Student: The target is the phage gp6-like head-tail connector protein from Hyphomicrobiales: MTVTLEEDAITLRGVCGVEEVEDLVGYMERRPDLPVDLGAATTIHTALWQALMVFKPVVSGTPASPFAAGQVLPALHSYLDENRGEQT

The starting antibody Fv, numbered sequentially along each chain, is: VH: QITLKESGPTLVKPTQTLTLTCSFSGFSANDKYVAVGWIRQPPGKALEWLALINLKVNKPHTTSLKTRLTISKDTSKNQVVLTMTNMDPVDTATYYCARTSFGSSVFRDTFDIWGQGTTVTVSS VL: ELVLTQPPSVSAAPGQKVTISCSGSSSNLEFFEVSWYQQLPGTAPKLLIYDNNKRPSGIPDRFSGSKSGTSATLGITGLQTGDEADYYCGTWDLVNIAYVFGGGTELTVL

Backbone model:
């Protein structure tokens, strides 16, 4: 499974497609205390990035894709830093 | 059945503030998988995205447009409100509200249901 | 910032096939999913294609989408006069946290 709920984190691994979005959201709702770890992910669908922007979990790790690591993840962190506490 | 409808003034003078309301049914303003956005279209021109509730944009497309827009929601009325200050004749357009979602049971990260649009003229 | 470029117009006869291109101004399009919208004259846009190549319920399979590199393509086969419309591509630019539409393409069925 590419999105898993683990003892200390919600983990994204490998190619994380749009079909994983409901599992990711479900885990973030049940365990809002856990970080979402991107360190084992290679590609992450836009819907999963949007879920992170909406639910605003702690995000850790760096995905393998240079574009995700160098461009999208910094934009996500900037967004989360400015909008933390506005979760619905 | 999911519906959205735009309402507000059809004529605005330059420098005035435009307030448009999107009233919707068939989904809740509190649904975590969905958001309502605003898109405009000047006569004979392309679609231009303006804003999305629940996903605040911190990087301006242009500095002037970012500082002119406010988007808010009234969850008790299932409404999303767009406010746009300092209107100019170039802002004459049809304004649409539309739903977007990212859940696997709905259309992902796209505007899947649109209102009919409301035409706003900014007369000089 | 990401800019999406489309041809201003395309035309073909009824029953024929047409393609409409959508080219990104940067390599960023390679990493984002593309959607396509149909806008019939005097109406609001309607979603045709999402996630590069998927059709919502009710969209016939003569509409197709693909994406390769920094370019996406809408294909329409079996053209009908009712397909005369403006067609827009769109995508989320997650680097700038903004939705971007292409410039639009006017399809004429002759």
């Amino acid at each position: 499974m590419t999105v898993t709920l683990e003892e200390d984190a919600i983990t994204l691994r490998g190619v994380c497609g749009v079909e994983e979005v409901e599992d990711l959201v479900g885990y973030m709702e049940r365990r809002p205390d856990l970080p979402v770890d991107l360190g084992a992910a290679t590609t992450i669908h836009t819907a999963l990035w949007q879920a992170l922007m909406v639910f605003k979990p702690v995000v850790s790790g760096t995905p393998a894709s240079p574009f995700a690591a160098g461009q999208v993840l910094p934009a996500l962190h900037s967004y989360l830093d400015e909008n933390r506490g506005e979760q619905t | 059945q999911i519906t959205l409808k735009e309402s507000g003034p059809t004529l605005v003078k330059p420098t005035q503030t435009l307030t448009l309301t999107c009233s919707f049914s068939g989904f809740s303003a509190n649904d975590k998988y969905v958001a309502v956005g605003w898109i405009r279209q000047p006569p004979g021109k392309a679609l231009e995205w303006l804003a999305l509730i629940n996903l605040k944009v911190n990087k301006p497309h242009t500095t002037s447009l970012k500082t002119r827009l406010t988007i808010s929601k009234d969850t008790s009325k299932n409404q999303v409100v767009l406010t746009m200050t300092n209107m100019d004749p170039v802002d004459t357009a049809t304004y649409y509200c539309a739903r977007t979602s990212f859940g696997s049971s709905v259309f992902r990260d796209t505007f899947d249901i649109w209102g009919q649009g409301t035409t706003v003229t900014v007369s000089s | 910032e990401l800019v999406l470029t489309q041809p201003p117009s395309v035309s073909a006869a009824p029953g024929q096939k047409v393609t409409i291109s959508c080219s990104g101004s940067s390599s960023n399009l390679e990493f984002f999913e593309v959607s396509w919208y149909q806008q019939l004259p005097g109406t609001a846009p309607k979603l045709l294609i999402y996630d590069n190549n998927k059709r919502p319920s009710g969209i016939p399979d003569r509409f197709s989408g693909s994406k390769s590199g920094t370019s996406a393509t809408l294909g329409i086969t079996g053209l009908q006069t009712g397909d005369e419309a403006d067609y827009y591509c769109g995508t989320w630019d997650l680097v700038n946290i903004a939705y971007v539409f292409g410039g639009g393409t006017e399809l004429t069925v002759l």

Tutor: All structures and binding effects here are computed estimates, untested by experiment.

Student: What does heavy-chain K32M + light-chain L94N do?

Tutor: It comes out far behind the starting design in the prediction. Heavy-chain Lys32 forms a salt bridge with target Glu29, while light-chain Leu94 rests against target Thr46, Trp49 and Met53. The variant cannot be placed reliably, so lost charge pairing and lost hydrophobic contact are only plausible causes.

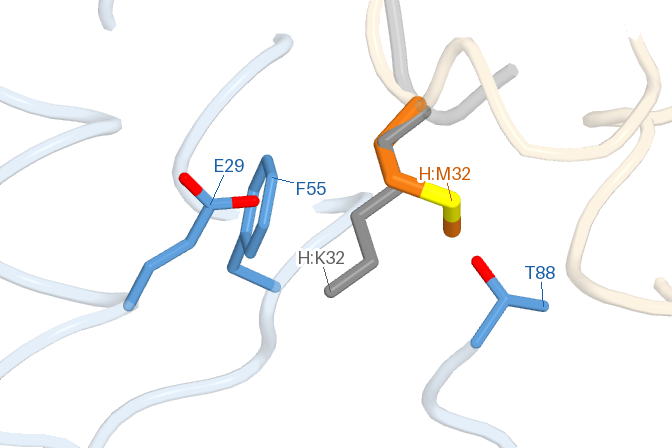
Heavy-chain K32M on the earlier pose, with the old side chain gray, the new orange, and target Glu29, Phe55 and Thr88 blue. Here and below, any dashes link polar atoms that lie close in one sampled model; the text follows the consensus of the predictions, so the two can differ.

Student: And light-chain E33L + V95K?

Tutor: The modelled interface deteriorates sharply. Light-chain Leu33 still touches target His45 but cannot make glutamate's hydrogen bond to target Thr46. Light-chain Lys95 keeps target Gln71 and loses valine's contact with target Phe67. Either loss could matter.

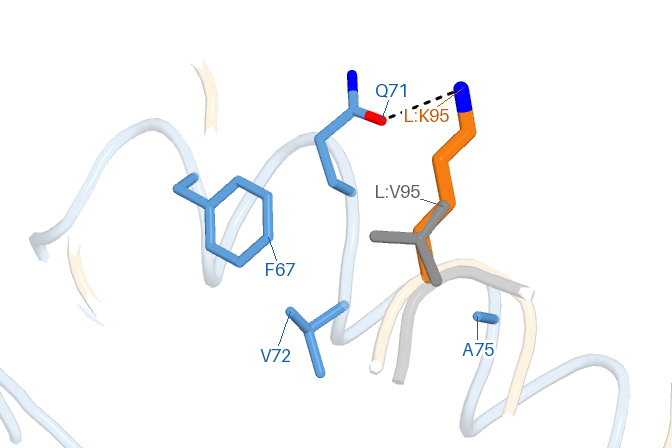
Light-chain V95K beside target Phe67, Gln71, Val72 and Ala75.

Student: What about heavy-chain N58D + light-chain F31Y?

Tutor: This is predicted to boost binding and becomes the incumbent, the design later edits build on. Either light-chain ring contacts target Phe67, and heavy-chain position 58 only grazes the target before and after. Heavy-chain Val57 gains contact with target Val54, but the edited residues' own contacts do not explain the improvement.

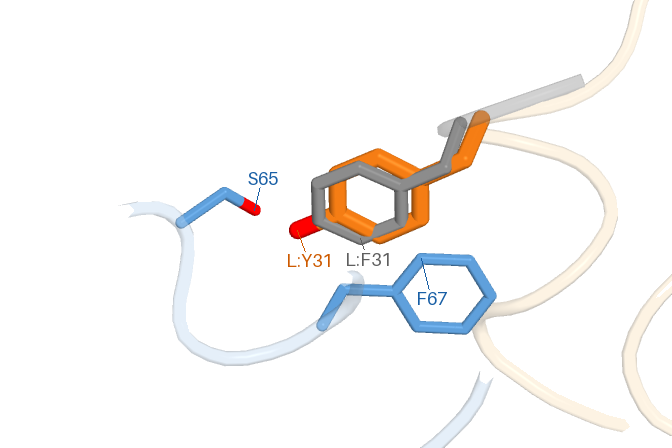
Light-chain F31Y beside target Ser65 and Phe67.

Student: How does heavy-chain F102W + light-chain F32L + E33R + I97F fare?

Tutor: It is much less likely to bind, by the model. Light-chain Arg33 loses glutamate's hydrogen bonds to target His45 and Thr46. Heavy-chain Trp102 gives up target Gln50 while reaching Val25 and Phe55. Light-chain Leu32 keeps target Phe67, and light-chain Phe97 adds target Ala75 and Leu76. The extra hydrophobic contact apparently cannot offset the losses.

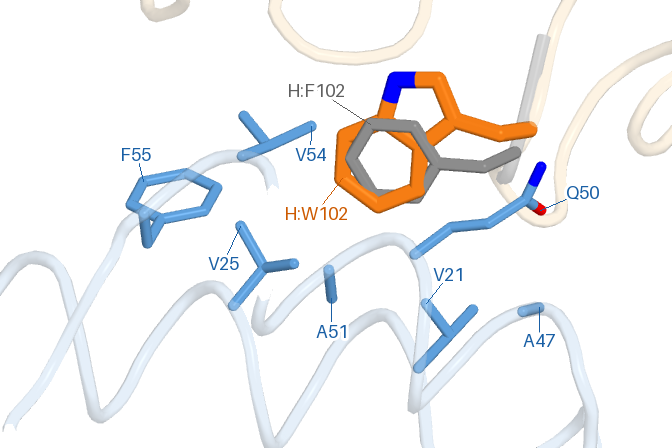
Heavy-chain F102W among target Val21, Val25, Gln50, Val54 and Phe55.

Student: What happens with light-chain N28S + Y31F?

Tutor: Predicted binding is about unchanged, so the incumbent stays. Both positions still touch target Phe67, suggesting that the tyrosine hydroxyl adds little in this design.

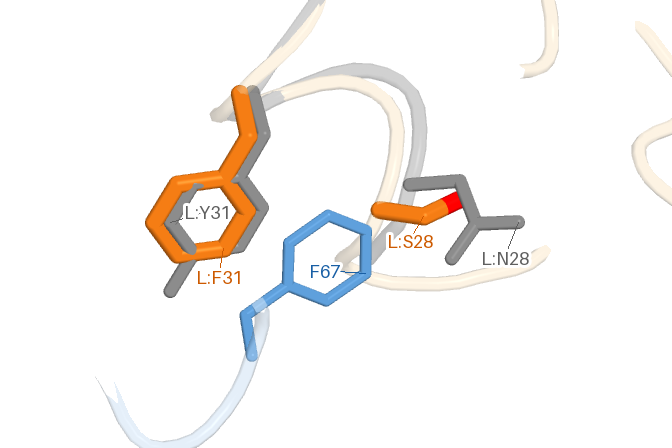
Light-chain N28S + Y31F beside target Phe67.

Student: And light-chain N28L + V95H?

Tutor: That pair is predicted to diminish binding greatly. Light-chain Leu28 adds contact with target Gln71, and light-chain His95 hydrogen-bonds to it, but valine's contact with target Phe67 disappears. Lysine at light-chain 95 loses that too, so a compact hydrophobic residue may suit this spot better than a polar one.

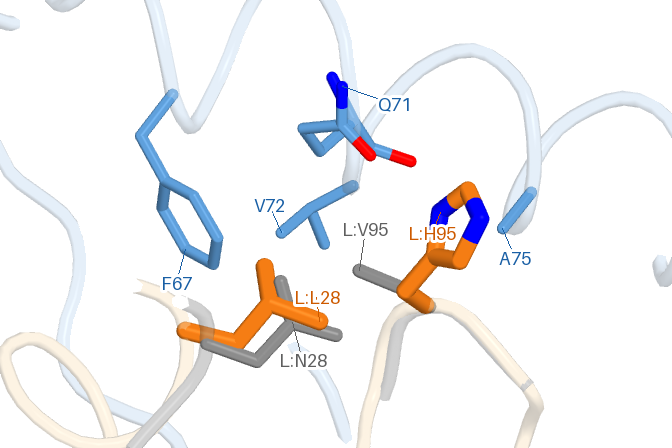
Light-chain N28L + V95H near target Phe67, Gln71, Val72 and Ala75.

Student: What comes of heavy-chain V57G + D109S?

Tutor: The modelled interface improves, and both edits carry forward. Where heavy-chain Asp109 only skims the surface, serine sits against target Thr46 and hydrogen-bonds to target Gln50. Heavy-chain Gly57 gives up valine's contacts with target Val54 and Phe55. A small, neutral hydroxyl group may fit better than a carboxylate, though neither edit is tested alone.

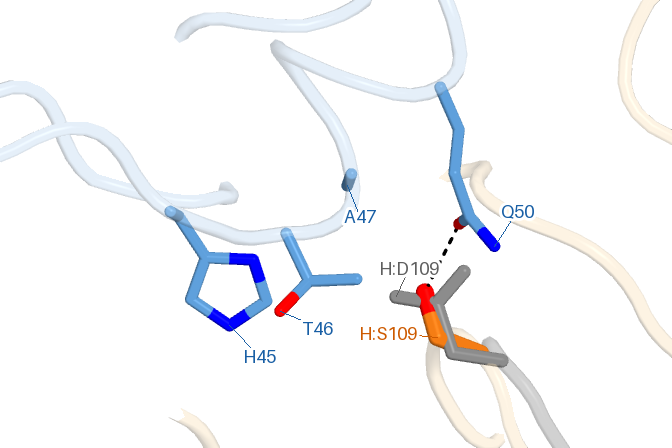
Heavy-chain D109S beside target His45, Thr46, Ala47 and Gln50.

Student: How about heavy-chain N54F + V106I?

Tutor: It comes out roughly level in the prediction and is not kept. Heavy-chain Phe54 touches target Val54 as asparagine does, and heavy-chain position 106 has no lasting contact either way.

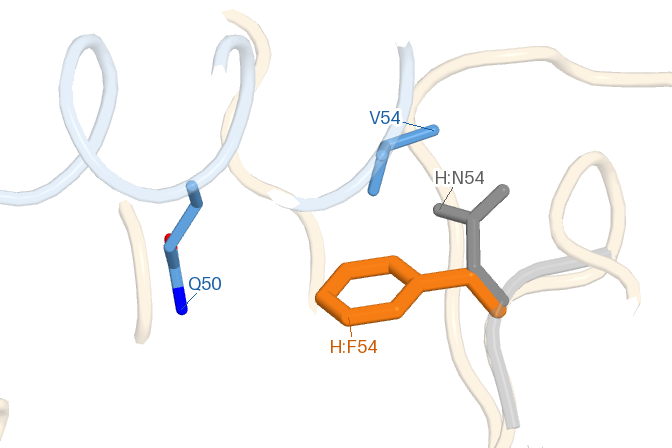
Heavy-chain N54F beside target Gln50 and Val54.

Student: What does heavy-chain G57I + S109P + light-chain F32Y + L94K do?

Tutor: By the model, binding becomes far less likely, and no dependable pose emerges. Proline removes the heavy-chain Ser109 hydroxyl near target Gln50. Light-chain Phe32 and Leu94 both lie against target Thr46 and Trp49, where an added hydroxyl or charge may be costly to bury. The blame cannot be apportioned.

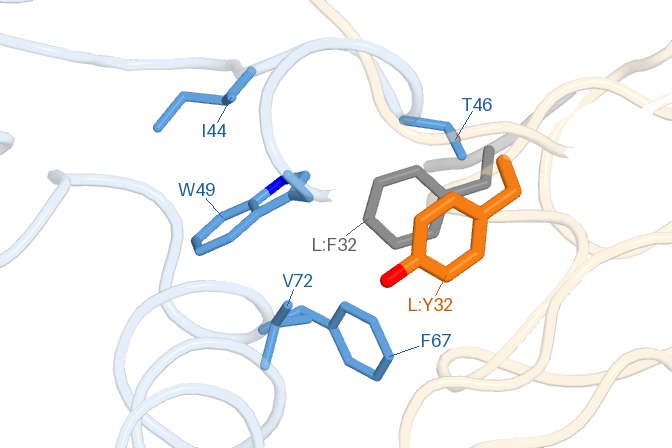
Light-chain F32Y on the earlier pose, near target Thr46, Trp49, Phe67 and Val72.

Student: And heavy-chain K56R + K59M + S104W + light-chain N28D?

Tutor: This variant falls behind in the prediction. Heavy-chain Met59 loses lysine's salt bridge to target Glu86, and heavy-chain Trp104 loses serine's hydrogen bonds to target Glu22. Heavy-chain Arg56 gains hydrogen bonds with target Val54 and Gln87, apparently too little compensation. Light-chain Asp28 keeps target Phe67.

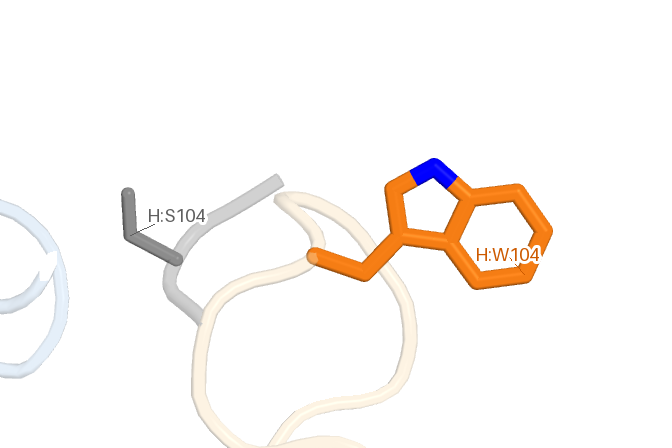
Heavy-chain S104W, with the old binder laid onto the new pose.

Student: What about heavy-chain N54F + T110A?

Tutor: Modelled binding holds about steady, and the incumbent remains. Heavy-chain Phe54 again meets target Val54, while heavy-chain position 110 makes no stable contact before or after.

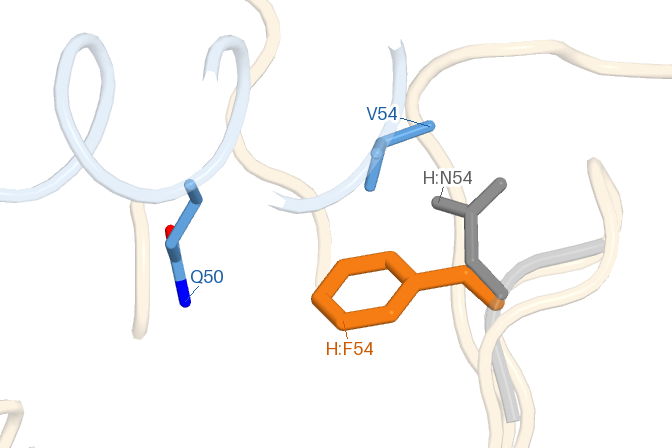
Heavy-chain N54F near target Gln50 and Val54.

Student: How does heavy-chain R108K + light-chain L94N turn out?

Tutor: It is predicted to diminish binding severely, leaving no trustworthy pose. In the incumbent, heavy-chain Arg108 touches target Val18, and light-chain Leu94 touches target Thr46 and Trp49. Each variant making that leucine polar or charged fares badly, which suggests a need for hydrophobicity, although other edits always accompany the change.

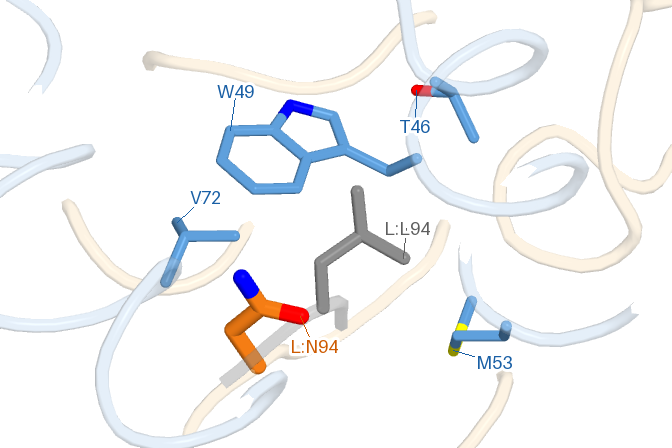
Light-chain L94N on the earlier pose, near target Thr46, Trp49, Met53 and Val72.

Student: And heavy-chain Y33I + F102Y + S104E + S105T?

Tutor: The prediction puts it far behind, with its placement uncertain. Heavy-chain Ser104 hydrogen-bonds to target Glu22, so glutamate there could be repelled. The edits also remove the heavy-chain Tyr33 ring from target Glu22 and Val25, and add a hydroxyl to the largely nonpolar site of heavy-chain Phe102. Heavy-chain Ser105 has little contact to lose.

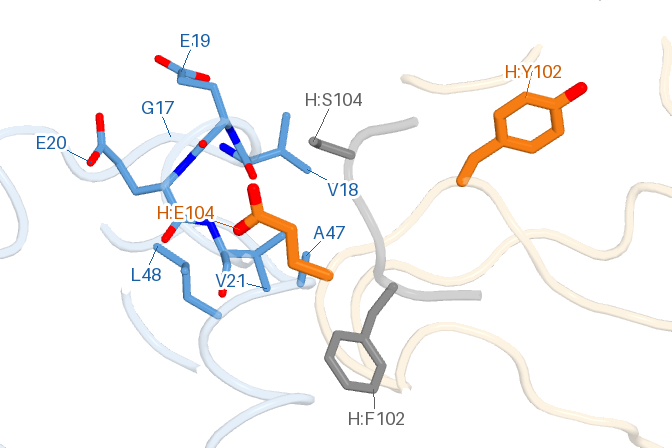
Heavy-chain F102Y + S104E on the earlier pose, near target Val18, Glu19, Glu20, Val21 and Ala47.

Student: What happens with heavy-chain N54F + F102M + V106I + R108G?

Tutor: It comes out ahead in the prediction and becomes the incumbent. Heavy-chain Phe54 now reaches target Gln50 as well as Val54. Heavy-chain Met102 keeps target Ala47, Gln50, Ala51 and Val54 but releases Val21. Heavy-chain Gly108 largely leaves target Val18, and heavy-chain Ile106 makes no steady contact. Since N54F + V106I alone is neutral, the gain probably involves flexible methionine, removal of the bulky arginine, or both.

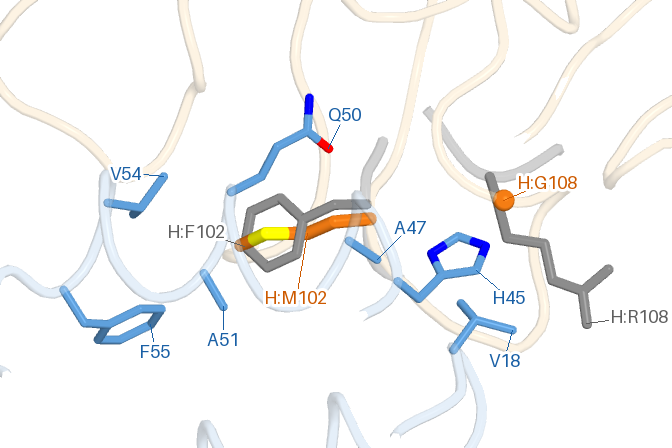
Heavy-chain F102M + R108G near target Val18, His45, Ala47, Gln50 and Val54.

Student: What about heavy-chain Y33N + light-chain Y31F?

Tutor: The modelled interface deteriorates greatly. Heavy-chain Asn33 scarcely reaches target Glu22 and Val25, which tyrosine covers. In this incumbent, light-chain Tyr31 hydrogen-bonds to the backbone of target Ile44 and touches target Thr43, Ser65, Phe67 and Ala68, whereas phenylalanine keeps only Phe67. The earlier, neutral variant with Y31F has no such bond to lose, so the hydroxyl's value may depend on context.

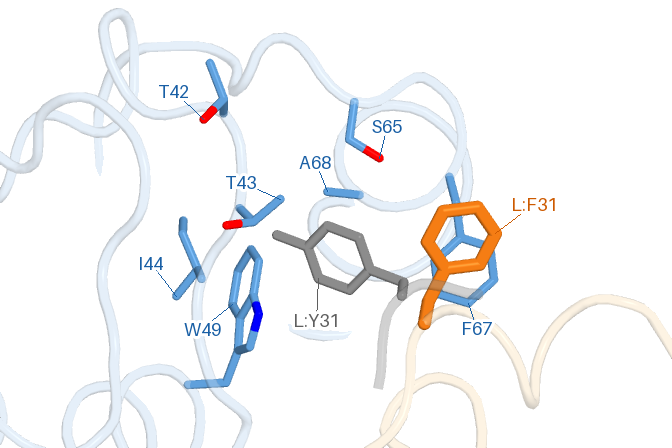
Light-chain Y31F among target Thr43, Ile44, Ser65, Phe67 and Ala68.

Student: And heavy-chain K32G + H61E?

Tutor: This variant is far less likely to bind, by the model. Heavy-chain Lys32's salt bridge to target Glu29 disappears, as do heavy-chain His61's contact with target Met53 and hydrogen bond to target Tyr79. Neither replacement engages the target steadily, perhaps because glycine has no reach and glutamate suits that hydrophobic patch poorly.

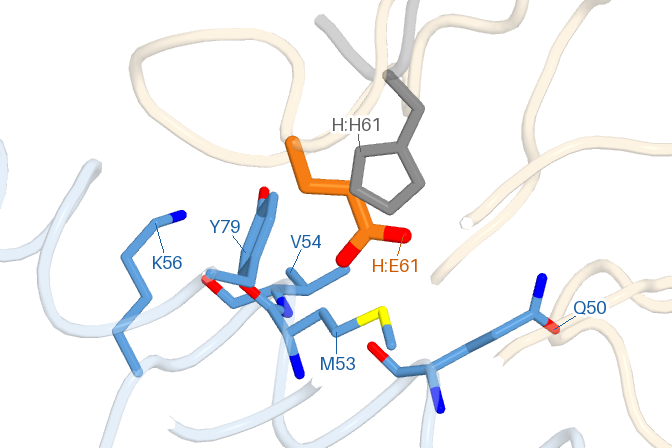
Heavy-chain H61E near target Met53, Val54 and Tyr79, with the old binder laid onto the new pose.

Student: How does heavy-chain K32L + M102P + G108M + light-chain E33S fare?

Tutor: Predicted binding diminishes steeply, and the pose shifts. Heavy-chain Leu32 loses target Glu29, heavy-chain Pro102 leaves the target helix around Gln50, and light-chain Ser33 loses the hydrogen bond to target Thr46. Heavy-chain Met108 reaches target His45 and heavy-chain Lys56 takes over the salt bridge, but these seem poor substitutes.

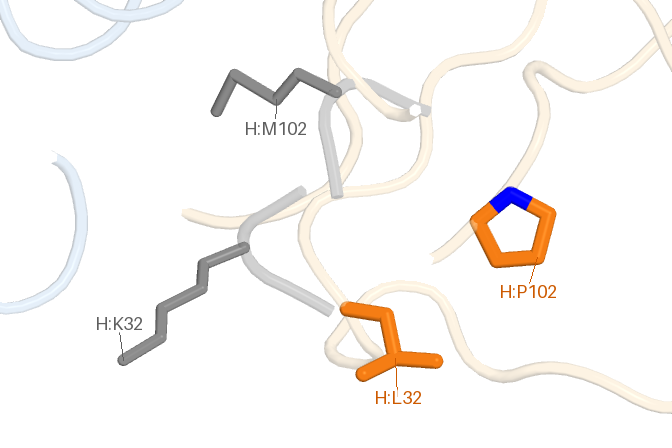
Heavy-chain K32L + M102P, with the old binder laid onto the new pose.

Student: What does light-chain N28S + Y31K do?

Tutor: It lands far behind in the prediction. Both positions keep target Phe67, but light-chain Lys31 loses tyrosine's other contacts, including the hydrogen bond to target Ile44. Because N28S also appears in a neutral variant, losing the tyrosine is the likelier cause.

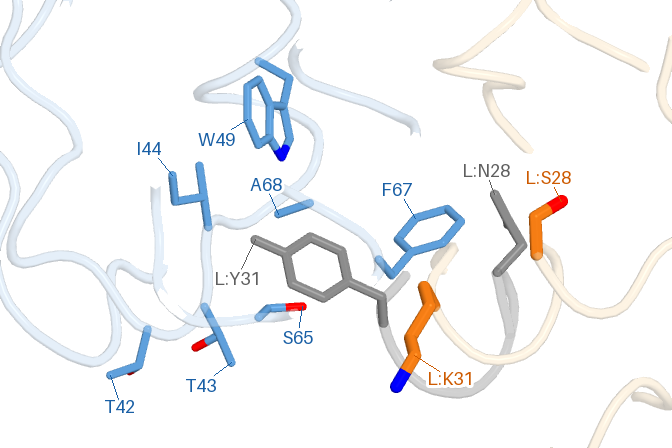
Light-chain N28S + Y31K near target Thr43, Ile44, Ser65, Phe67 and Ala68.

Student: Which design is best overall?

Tutor: The incumbent, predicted to be far ahead of the start. It carries heavy-chain N54F + V57G + N58D + F102M + V106I + R108G + D109S and light-chain F31Y: VH: QITLKESGPTLVKPTQTLTLTCSFSGFSANDKYVAVGWIRQPPGKALEWLALIFLKGDKPHTTSLKTRLTISKDTSKNQVVLTMTNMDPVDTATYYCARTSMGSSIFGSTFDIWGQGTTVTVSS VL: ELVLTQPPSVSAAPGQKVTISCSGSSSNLEYFEVSWYQQLPGTAPKLLIYDNNKRPSGIPDRFSGSKSGTSATLGITGLQTGDEADYYCGTWDLVNIAYVFGGGTELTVL

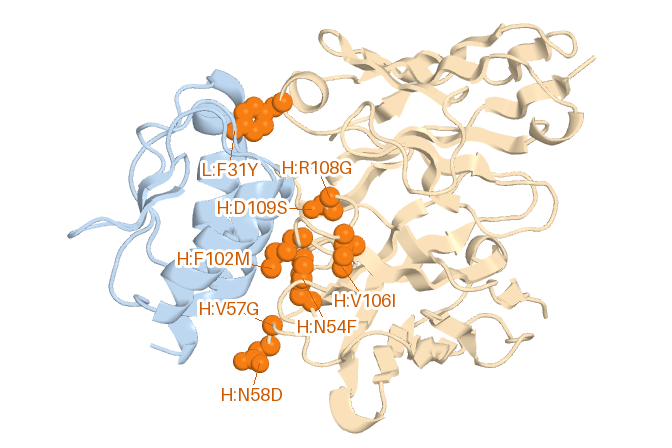
The final complex, with the target pale blue, the binder pale orange and side chains that differ from the start as orange spheres.

Student: So what does this target want from a binder?

Tutor: The predictions favor hydrophobic contact bordered by well-matched polar groups, though combined edits make each position's role an inference. Light-chain Phe32, Leu94 and Val95 supply nonpolar cover around target Trp49, Phe67 and Val72. Heavy-chain Met102 and Phe54 lie along the target helix at Gln50 and Val54, while heavy-chain His61 and light-chain Ile97 meet target Met53 and Tyr79.

Around these, the model favors heavy-chain lysines at 32 and 59 facing target Glu29 and Glu86, small heavy-chain serines at 104 and 109 bonding to target Glu22 and Gln50, and aromatic heavy-chain Tyr33 over target Val25. Light-chain Glu33 offers a carboxylate to target His45 and Thr46, and light-chain Tyr31 combines a ring against target Phe67 with a hydrogen bond to the target's Ile44 backbone.

The predictions argue against polar residues at light-chain 94 and 95, bulky or acidic ones at heavy-chain 104, and tryptophan, tyrosine or proline at heavy-chain 102. They also disfavor giving up an established salt bridge or hydrogen bond merely to add contact elsewhere.